# Designing a minibinder for 6-carboxy-5,6,7,8-tetrahydropterin synthase

The target is bacterial 6-carboxy-5,6,7,8-tetrahydropterin synthase.

Target sequence: MSTRIFRLTVDDHIMIAHSLQSPFFGPAQGLHGATLSIHATFERAGLDEHGVVMDIGEATGLLDQALAPLRYANLDERPEFEGTYSTTEKVIEHIAETLTSQLPEGHGLRALEVEAEEHPRARAEVRVELV

Starting binder: GKSEEEKEKEEFKAFLEAAKKYLIEQGENSDKISELLEKIMELAGEKGEFEVYVKKLLKAKSPEEAIKIAEKILKELEQ

The two are predicted to dock like this:
């Protein structure tokens, strides 16, 4: 029998302002706003002693804490994105790094994923292997 | 300074445009319109000069009215 992999996803959103200052980005070179729908997924092989991947309230709280510095932020002023373009991919990379750093000791997870949707037809995702 | 005021104006415009787009995309599911506008009001109110615009938005009775008000404000800020 195969080991069962369980996933818990919690959702939120952020509103940011940024400019992507390269001719490559065309109109996005100017300062503009974006709303990013954020999905954080926690992945576990098997379940814990309470039969869950993770407490949902804890997962929701961790995502909220990771997003808080970005809510209504001008990313052009944030040191986290200094020296790079604050693309959707870089934003979710940063969120994933923050979530990873905030995981409680003994979390039991094998991976986490962060997905962002700026437009209904396109999304970006990053996966962090925790084991 | 003057460059700080222009930066704050451009940031307010950016967030207002994002809010308008969000309302358009959410349609009738926008039970969160008052919450979103109150949040923008708190941020703008701390800086003071955009409070009048946010108060106009808070009077909106529907997402469609909020979008129209947002469009008028954005047009006023184009100067």
């Amino acid at each position: 029998m195969s080991t069962r992999i369980f996933r818990l996803t919690v959702d939120d959103h952020i509103m940011i302002a940024h400019s992507l200052q390269s001719p490559f980005f065309g109109p996005a070179q100017g300062l503009h706003g974006a709303t990013l729908s954020i999905h954080a997924t926690f992945e576990r092989a098997g379940l814990d002693e309470h039969g869950v991947v993770m407490d949902i309230g804890e997962a929701t709280g961790l995502l909220d804490q990771a997003l808080a510095p970005l809510r209504y932020a001008n990313l052009d002023e944030r040191p986290e994105f200094e020296g790079t373009y604050s693309t959707t991919e870089k934003v979710i990379e940063h969120i994933a790094e923050t979530l990873t750093s905030q995981l409680p000791e003994g979390h039991g997870l094998r991976a986490l994923e962060v997905e962002a949707e700026e437009h209904p037809r396109a999304r970006a995702e990053v996966r962090v292997e925790l084991v | 300074g003057k460059s700080e005021e222009e930066k704050e104006k451009e940031e307010f415009k950016a967030f207002l445009e994002a809010a308008k787009k969000y309302l358009i995309e959410q349609g009738e599911n926008s039970d969160k319109i008052s919450e979103l506008l109150e949040k923008i009001m708190e941020l703008a109110g701390e800086k003071g000069e955009f409070e009048v615009y946010v108060k106009k938005l808070l009077k909106a009775k529907s997402p469609e009215e909020a979008i129209k008000i947002a469009e008028k404000i954005l047009k006023e800020l184009e100067q």

All structures and effects described here are predictions from computation, and none has been checked in the laboratory.

Step 1. Changing the binder from E to D at position 10, E to M at 11, F to S at 15 and L to Y at 43 is predicted to destabilize the complex. Neither this variant nor the starting design has a reliable placement on the target, so contacts cannot explain the loss. The starting design remains the current lead.

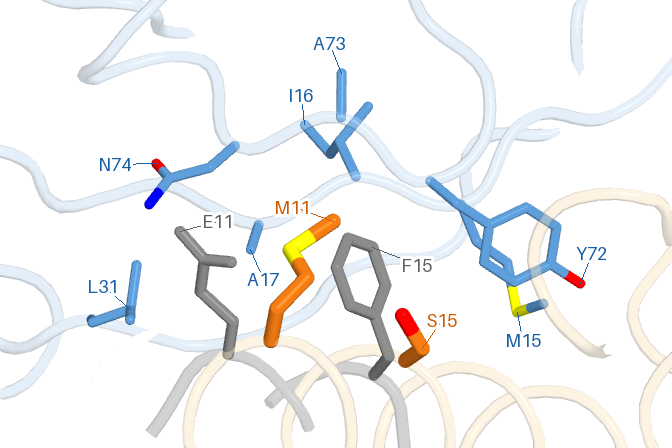
Binder changes E to M at 11 and F to S at 15 near target M15, I16, A17 and Y72, with old side chains gray, new ones orange and target residues blue. Only one of the repeated predictions is pictured each time, with dashes for its possible hydrogen bonds; some don't hold up in repeat predictions, and the text doesn't count them.

Step 2. A variant with A to S at position 14, F to A at 15, E to M at 25 and K to F at 39 scores below the current lead and is dropped. Its placement is again uncertain. Like step 1, it removes the aromatic ring at position 15 in helix 1.

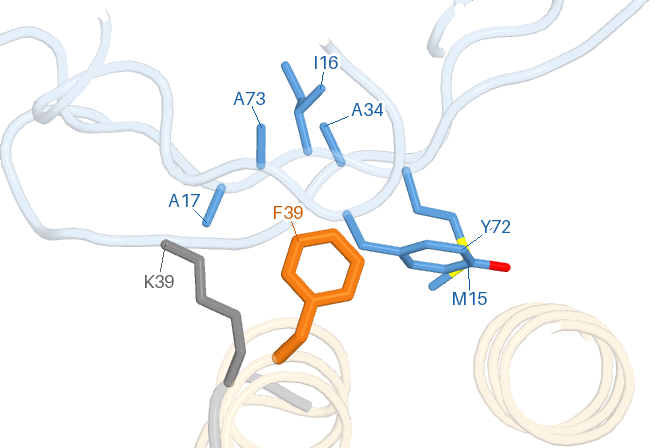
K to F at 39 near target M15, I16, A17 and Y72, with the old binder laid onto the new pose.

Step 3. On its own, F to A at position 15 is predicted to destabilize the complex. There are no dependable contacts to compare, but the isolated change suggests that this large hydrophobic side chain is useful. F15 stays.

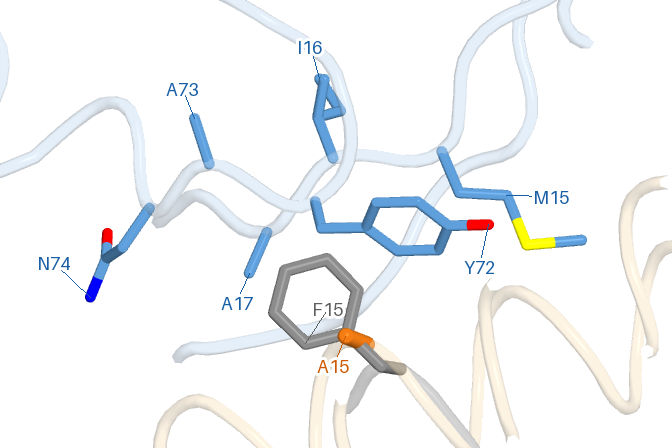
F to A at 15 near target M15, I16, A17 and Y72.

Step 4. L to W at position 36, in helix 2, scores level with the current lead. The bigger ring system leaves the binding mode unresolved and is not adopted.

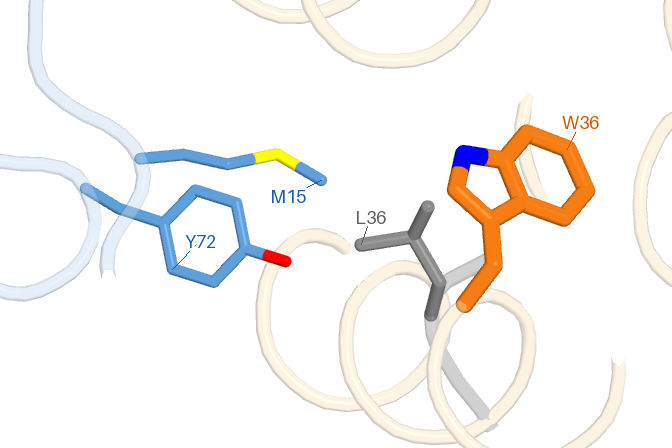
L to W at 36 near target M15 and Y72.

Step 5. Together, E to K at position 5, K to N at 21, E to R at 25 and E to K at 51 are predicted to stabilize the complex, and this becomes the current lead. A well-defined pose now appears. In helix 1, R25 hydrogen-bonds to target S37 and the backbone of target T35 and E117, while N21 grazes target G33. K5 and K51 make no lasting contact. Arginine's reach and hydrogen-bond donors suit exposed backbone carbonyls, so R25 is a plausible anchor, though its contribution is not isolated.

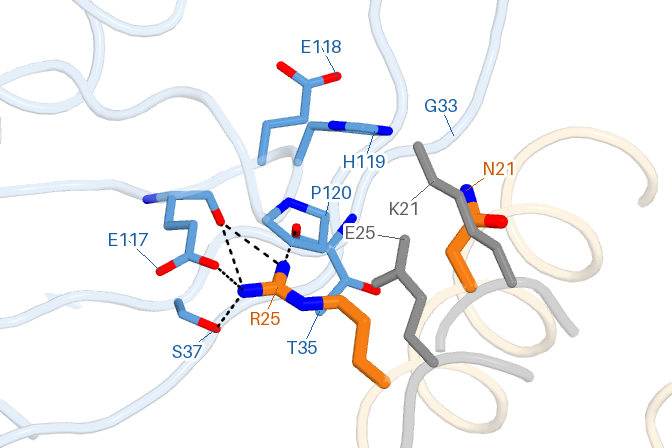
E to R at 25 and K to N at 21 near target G33, T35, S37 and E117.

Step 6. S to T at position 62 leaves predicted stability essentially unchanged. Neither side chain at this loop position engages the target consistently, and S62 is retained.

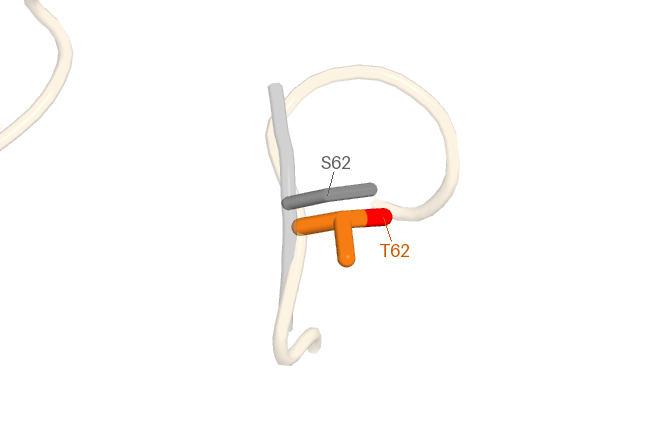
S to T at 62, with no target residue close enough to draw.

Step 7. With L to K at position 36, the design scores above the current lead and replaces it. Leucine rested against target M15. Lysine keeps that contact, also lies against target H13 and hydrogen-bonds to it. The likely advantage is a side chain that combines a nonpolar stem with a polar tip.

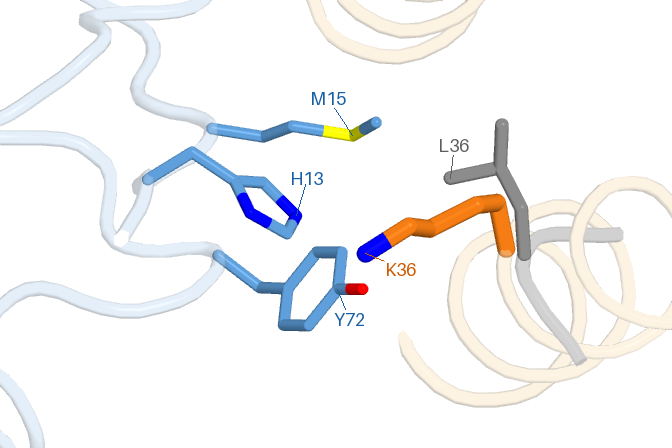
L to K at 36 near target H13, M15 and Y72.

Step 8. The combination of I to V at position 24, K to E at 32, M to L at 41 and L to K at 58 is predicted to stabilize the complex and is carried forward. Only position 58, in helix 3, gains a steady contact: lysine lies against target Y72, while binder L43 loses its contact with that ring. This step alone cannot apportion the gain among the changes.

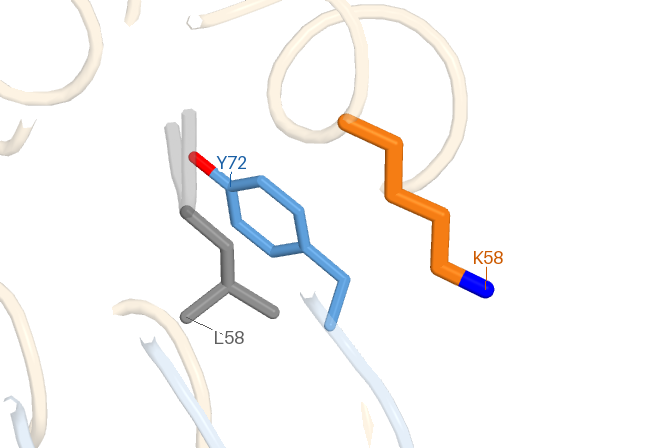
L to K at 58 near target Y72, with the old binder laid onto the new pose.

Step 9. L to I at position 37 scores above the current lead and is kept. This helix 2 residue has no stable target contact before or after, but binder N21 gains a hydrogen bond to the backbone of target E118. A subtle adjustment of helix packing may be responsible.

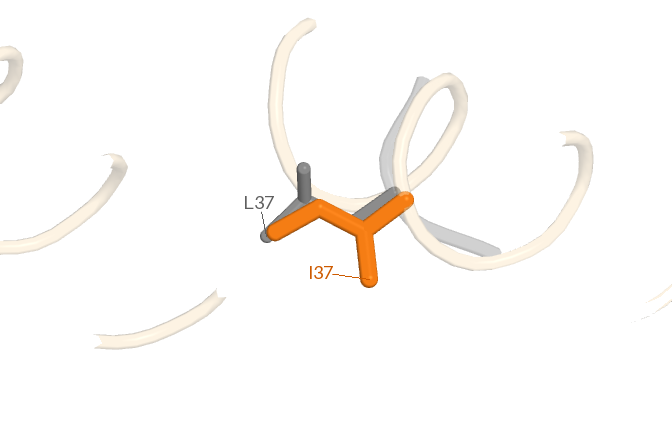
L to I at 37, with no target residue close enough to draw.

Step 10. Changing L to A at position 23, in helix 1, is predicted to stabilize the complex, giving a new current lead. Neither residue steadily touches the target, and the contacts offer no explanation.

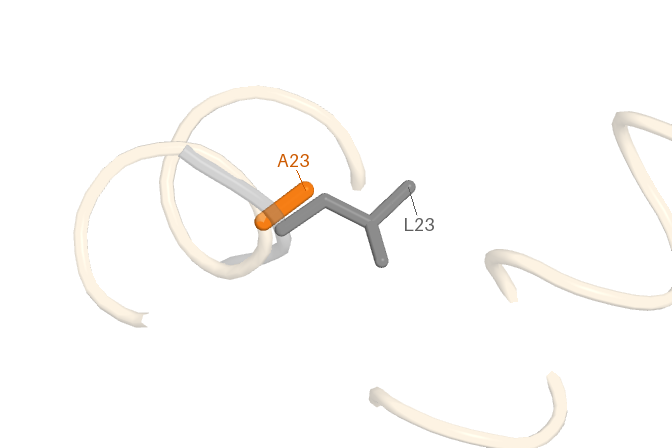
L to A at 23, with no target residue close enough to draw.

Step 11. A variant with A to E at position 14, F to W at 15, A to G at 18 and R to Y at 25 scores far below the current lead and is discarded. The defined pose disappears. In the lead, A14 touches target H32; F15 covers target M15, I16, A17 and Y72; and A18 nestles against target M15, G33 and A34. Tyrosine is unlikely to reproduce the hydrogen bonds of R25, and glycine may weaken the helix, but no single cause can be assigned.

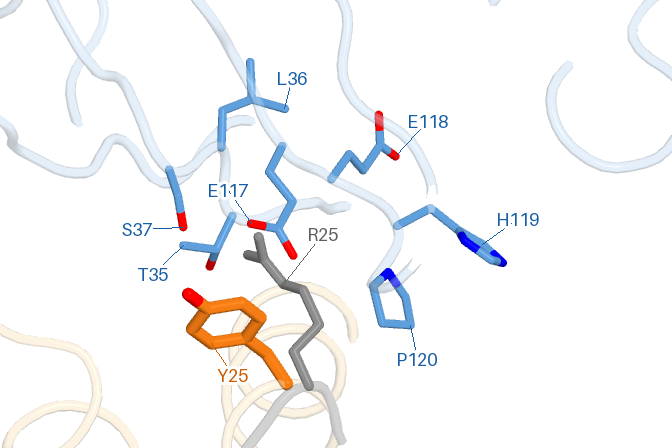
R to Y at 25 near target T35, S37, E117 and P120, with the variant laid onto the earlier design's pose.

Step 12. E to F at position 17, A to L at 18, N to K at 21 and K to L at 58 are together predicted to destabilize the complex severely, so the current lead stands. No reliable pose survives. E17 had hydrogen-bonded to the backbone of target G33, which a phenylalanine side chain cannot do, and N21 to the backbone of target T35 and E118. Leucine may also be too large for the space A18 occupies.

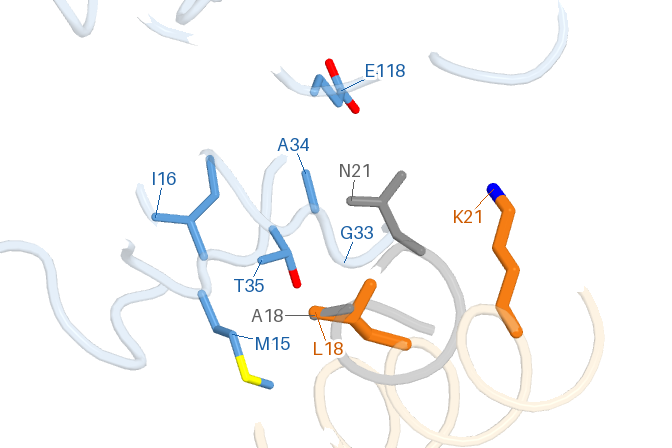
A to L at 18 and N to K at 21 near target M15, G33, A34, T35 and E118.

Step 13. K to R at position 58 scores below the current lead and is not kept. Arginine still lies against target Y72 and adds a hydrogen bond to its backbone, while binder F15 gains contact with target A73. However, binder A60 loses its backbone hydrogen bond to target Y72, binder N21 loses contact with target A34, and binder E11 approaches the like-charged target E77. These shifts seem to outweigh the added bond.

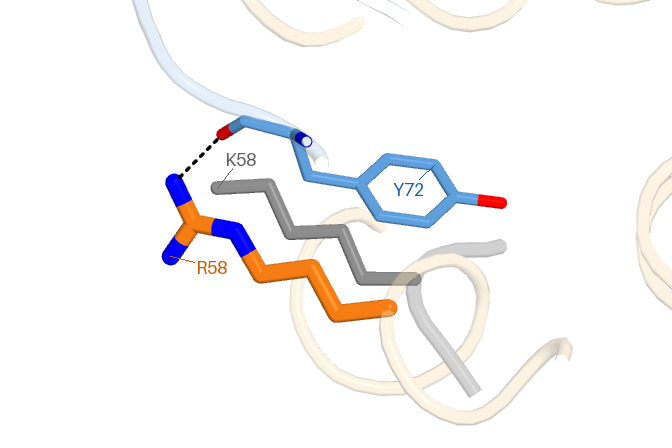
K to R at 58 near target Y72.

Step 14. A large destabilization is predicted for E to K at position 10, F to M at 15, E to Q at 17 and P to F at 63, and the set is rejected. Position 10 still only brushes target L31, and Q17 preserves the bond to target G33. Methionine at 15, though, misses target M15, and F63 in helix 4 loses proline's contacts with target H13 and T35. Binder N21 also loses its hydrogen bonds, and binder E11 nears target E77. The damage appears to be spread across the interface.

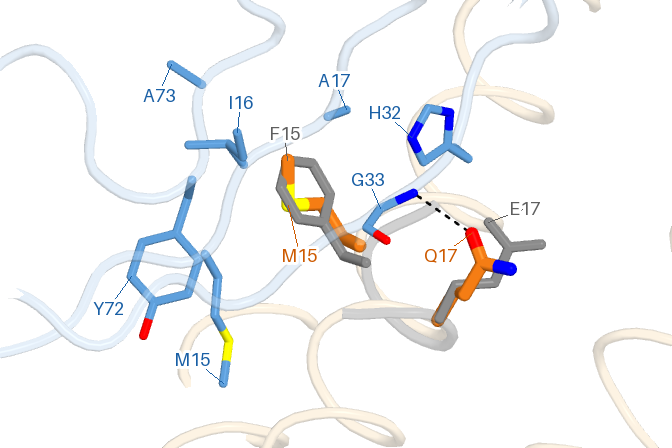
F to M at 15 and E to Q at 17 near target M15, I16, A17, G33 and Y72.

Step 15. K to L at position 58, made alone, is predicted to destabilize the complex, so lysine stays. Leucine also touches target Y72, and binder A14 gains contact with target L31, but binder F15 slips off target M15. Together with step 13, this suggests that lysine seats the surrounding interface better than either alternative, and that it contributed in step 8.

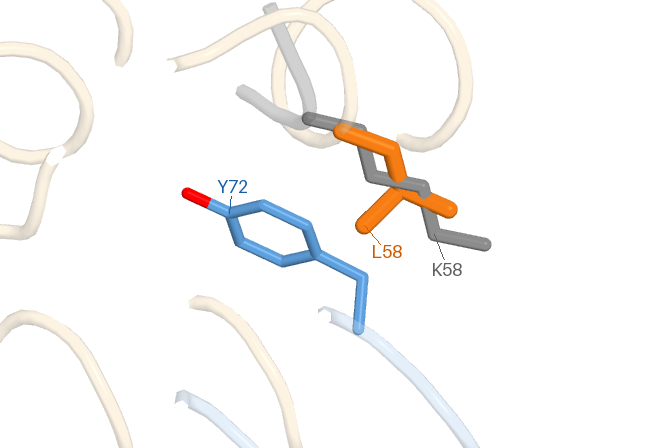
K to L at 58 near target Y72.

Step 16. With A to L at position 18, R to E at 25, K to L at 58 and A to L at 66, the design scores far below the current lead and is set aside. Its placement becomes uncertain. A18 and A66, the latter in helix 4, both sat against target M15, where larger side chains may crowd the fit. Glutamate at 25 also cannot donate hydrogen bonds as arginine did.

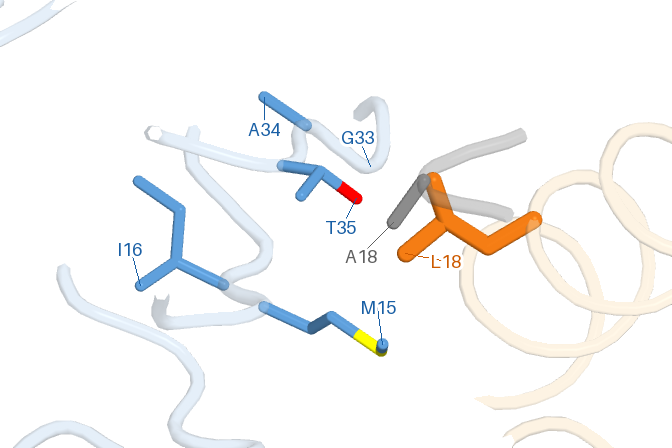
A to L at 18 near target M15, G33, A34 and T35.

Step 17. Combining A to Q at position 14, F to L at 15, R to H at 25 and A to F at 66 is predicted to destabilize the complex strongly, and the current lead is retained. The binder has no dependable pose. Close-fitting alanines grow, the ring at 15 is removed, and histidine probably cannot reach all of arginine's partners. Any of these could contribute.

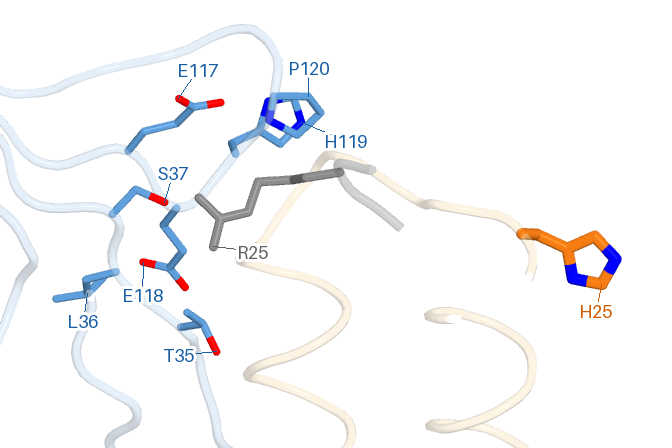
R to H at 25 near target T35, S37, E117 and P120, with the variant laid onto the earlier design's pose.

The best design is the one reached in step 10, carrying the changes from steps 5, 7, 8, 9 and 10. It scores far above the starting binder, and its interface is predicted with confidence.

Final binder: GKSEKEKEKEEFKAFLEAAKNYAVRQGENSDEISEKIEKILELAGEKGEFKVYVKKLKKAKSPEEAIKIAEKILKELEQ

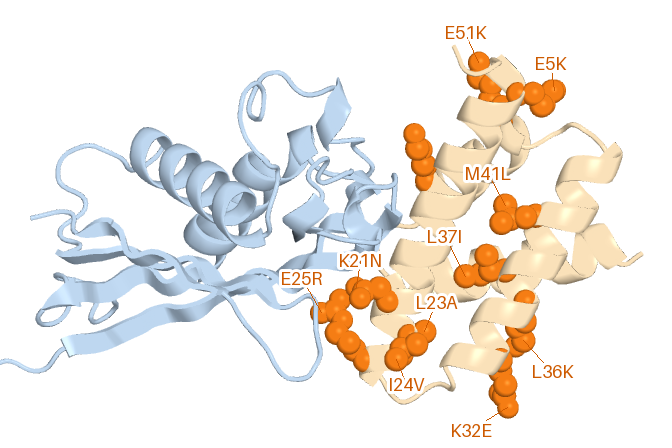
The final complex, with the target pale blue, the binder pale orange and side chains that differ from the start as orange spheres.

For this target, the predictions favor a helix laid against its strands, mixing close packing with hydrogen bonds to its backbone. Binder R25 supplies a long donor for target T35, S37 and E117 and rests on target E118 and P120. N21 and E17 provide polar groups for the target backbone at T35, E118 and G33. F15 gives aromatic cover to target M15, I16, A17 and Y72, while Y22 and P63 meet target H13 and T35. Small residues appear to suit binder positions 14, 18 and 66, although replacements there were tried only in combination.

At target Y72, the predictions prefer binder K58 to arginine or leucine, alongside a backbone hydrogen bond from A60. They also favor K36, although its contacts are not steady in the final model, and I37 and A23 away from the interface. They argue against shrinking F15 and, less conclusively, against replacing R25, N21 or P63, enlarging the interface alanines, or bringing binder E11 close to target E77.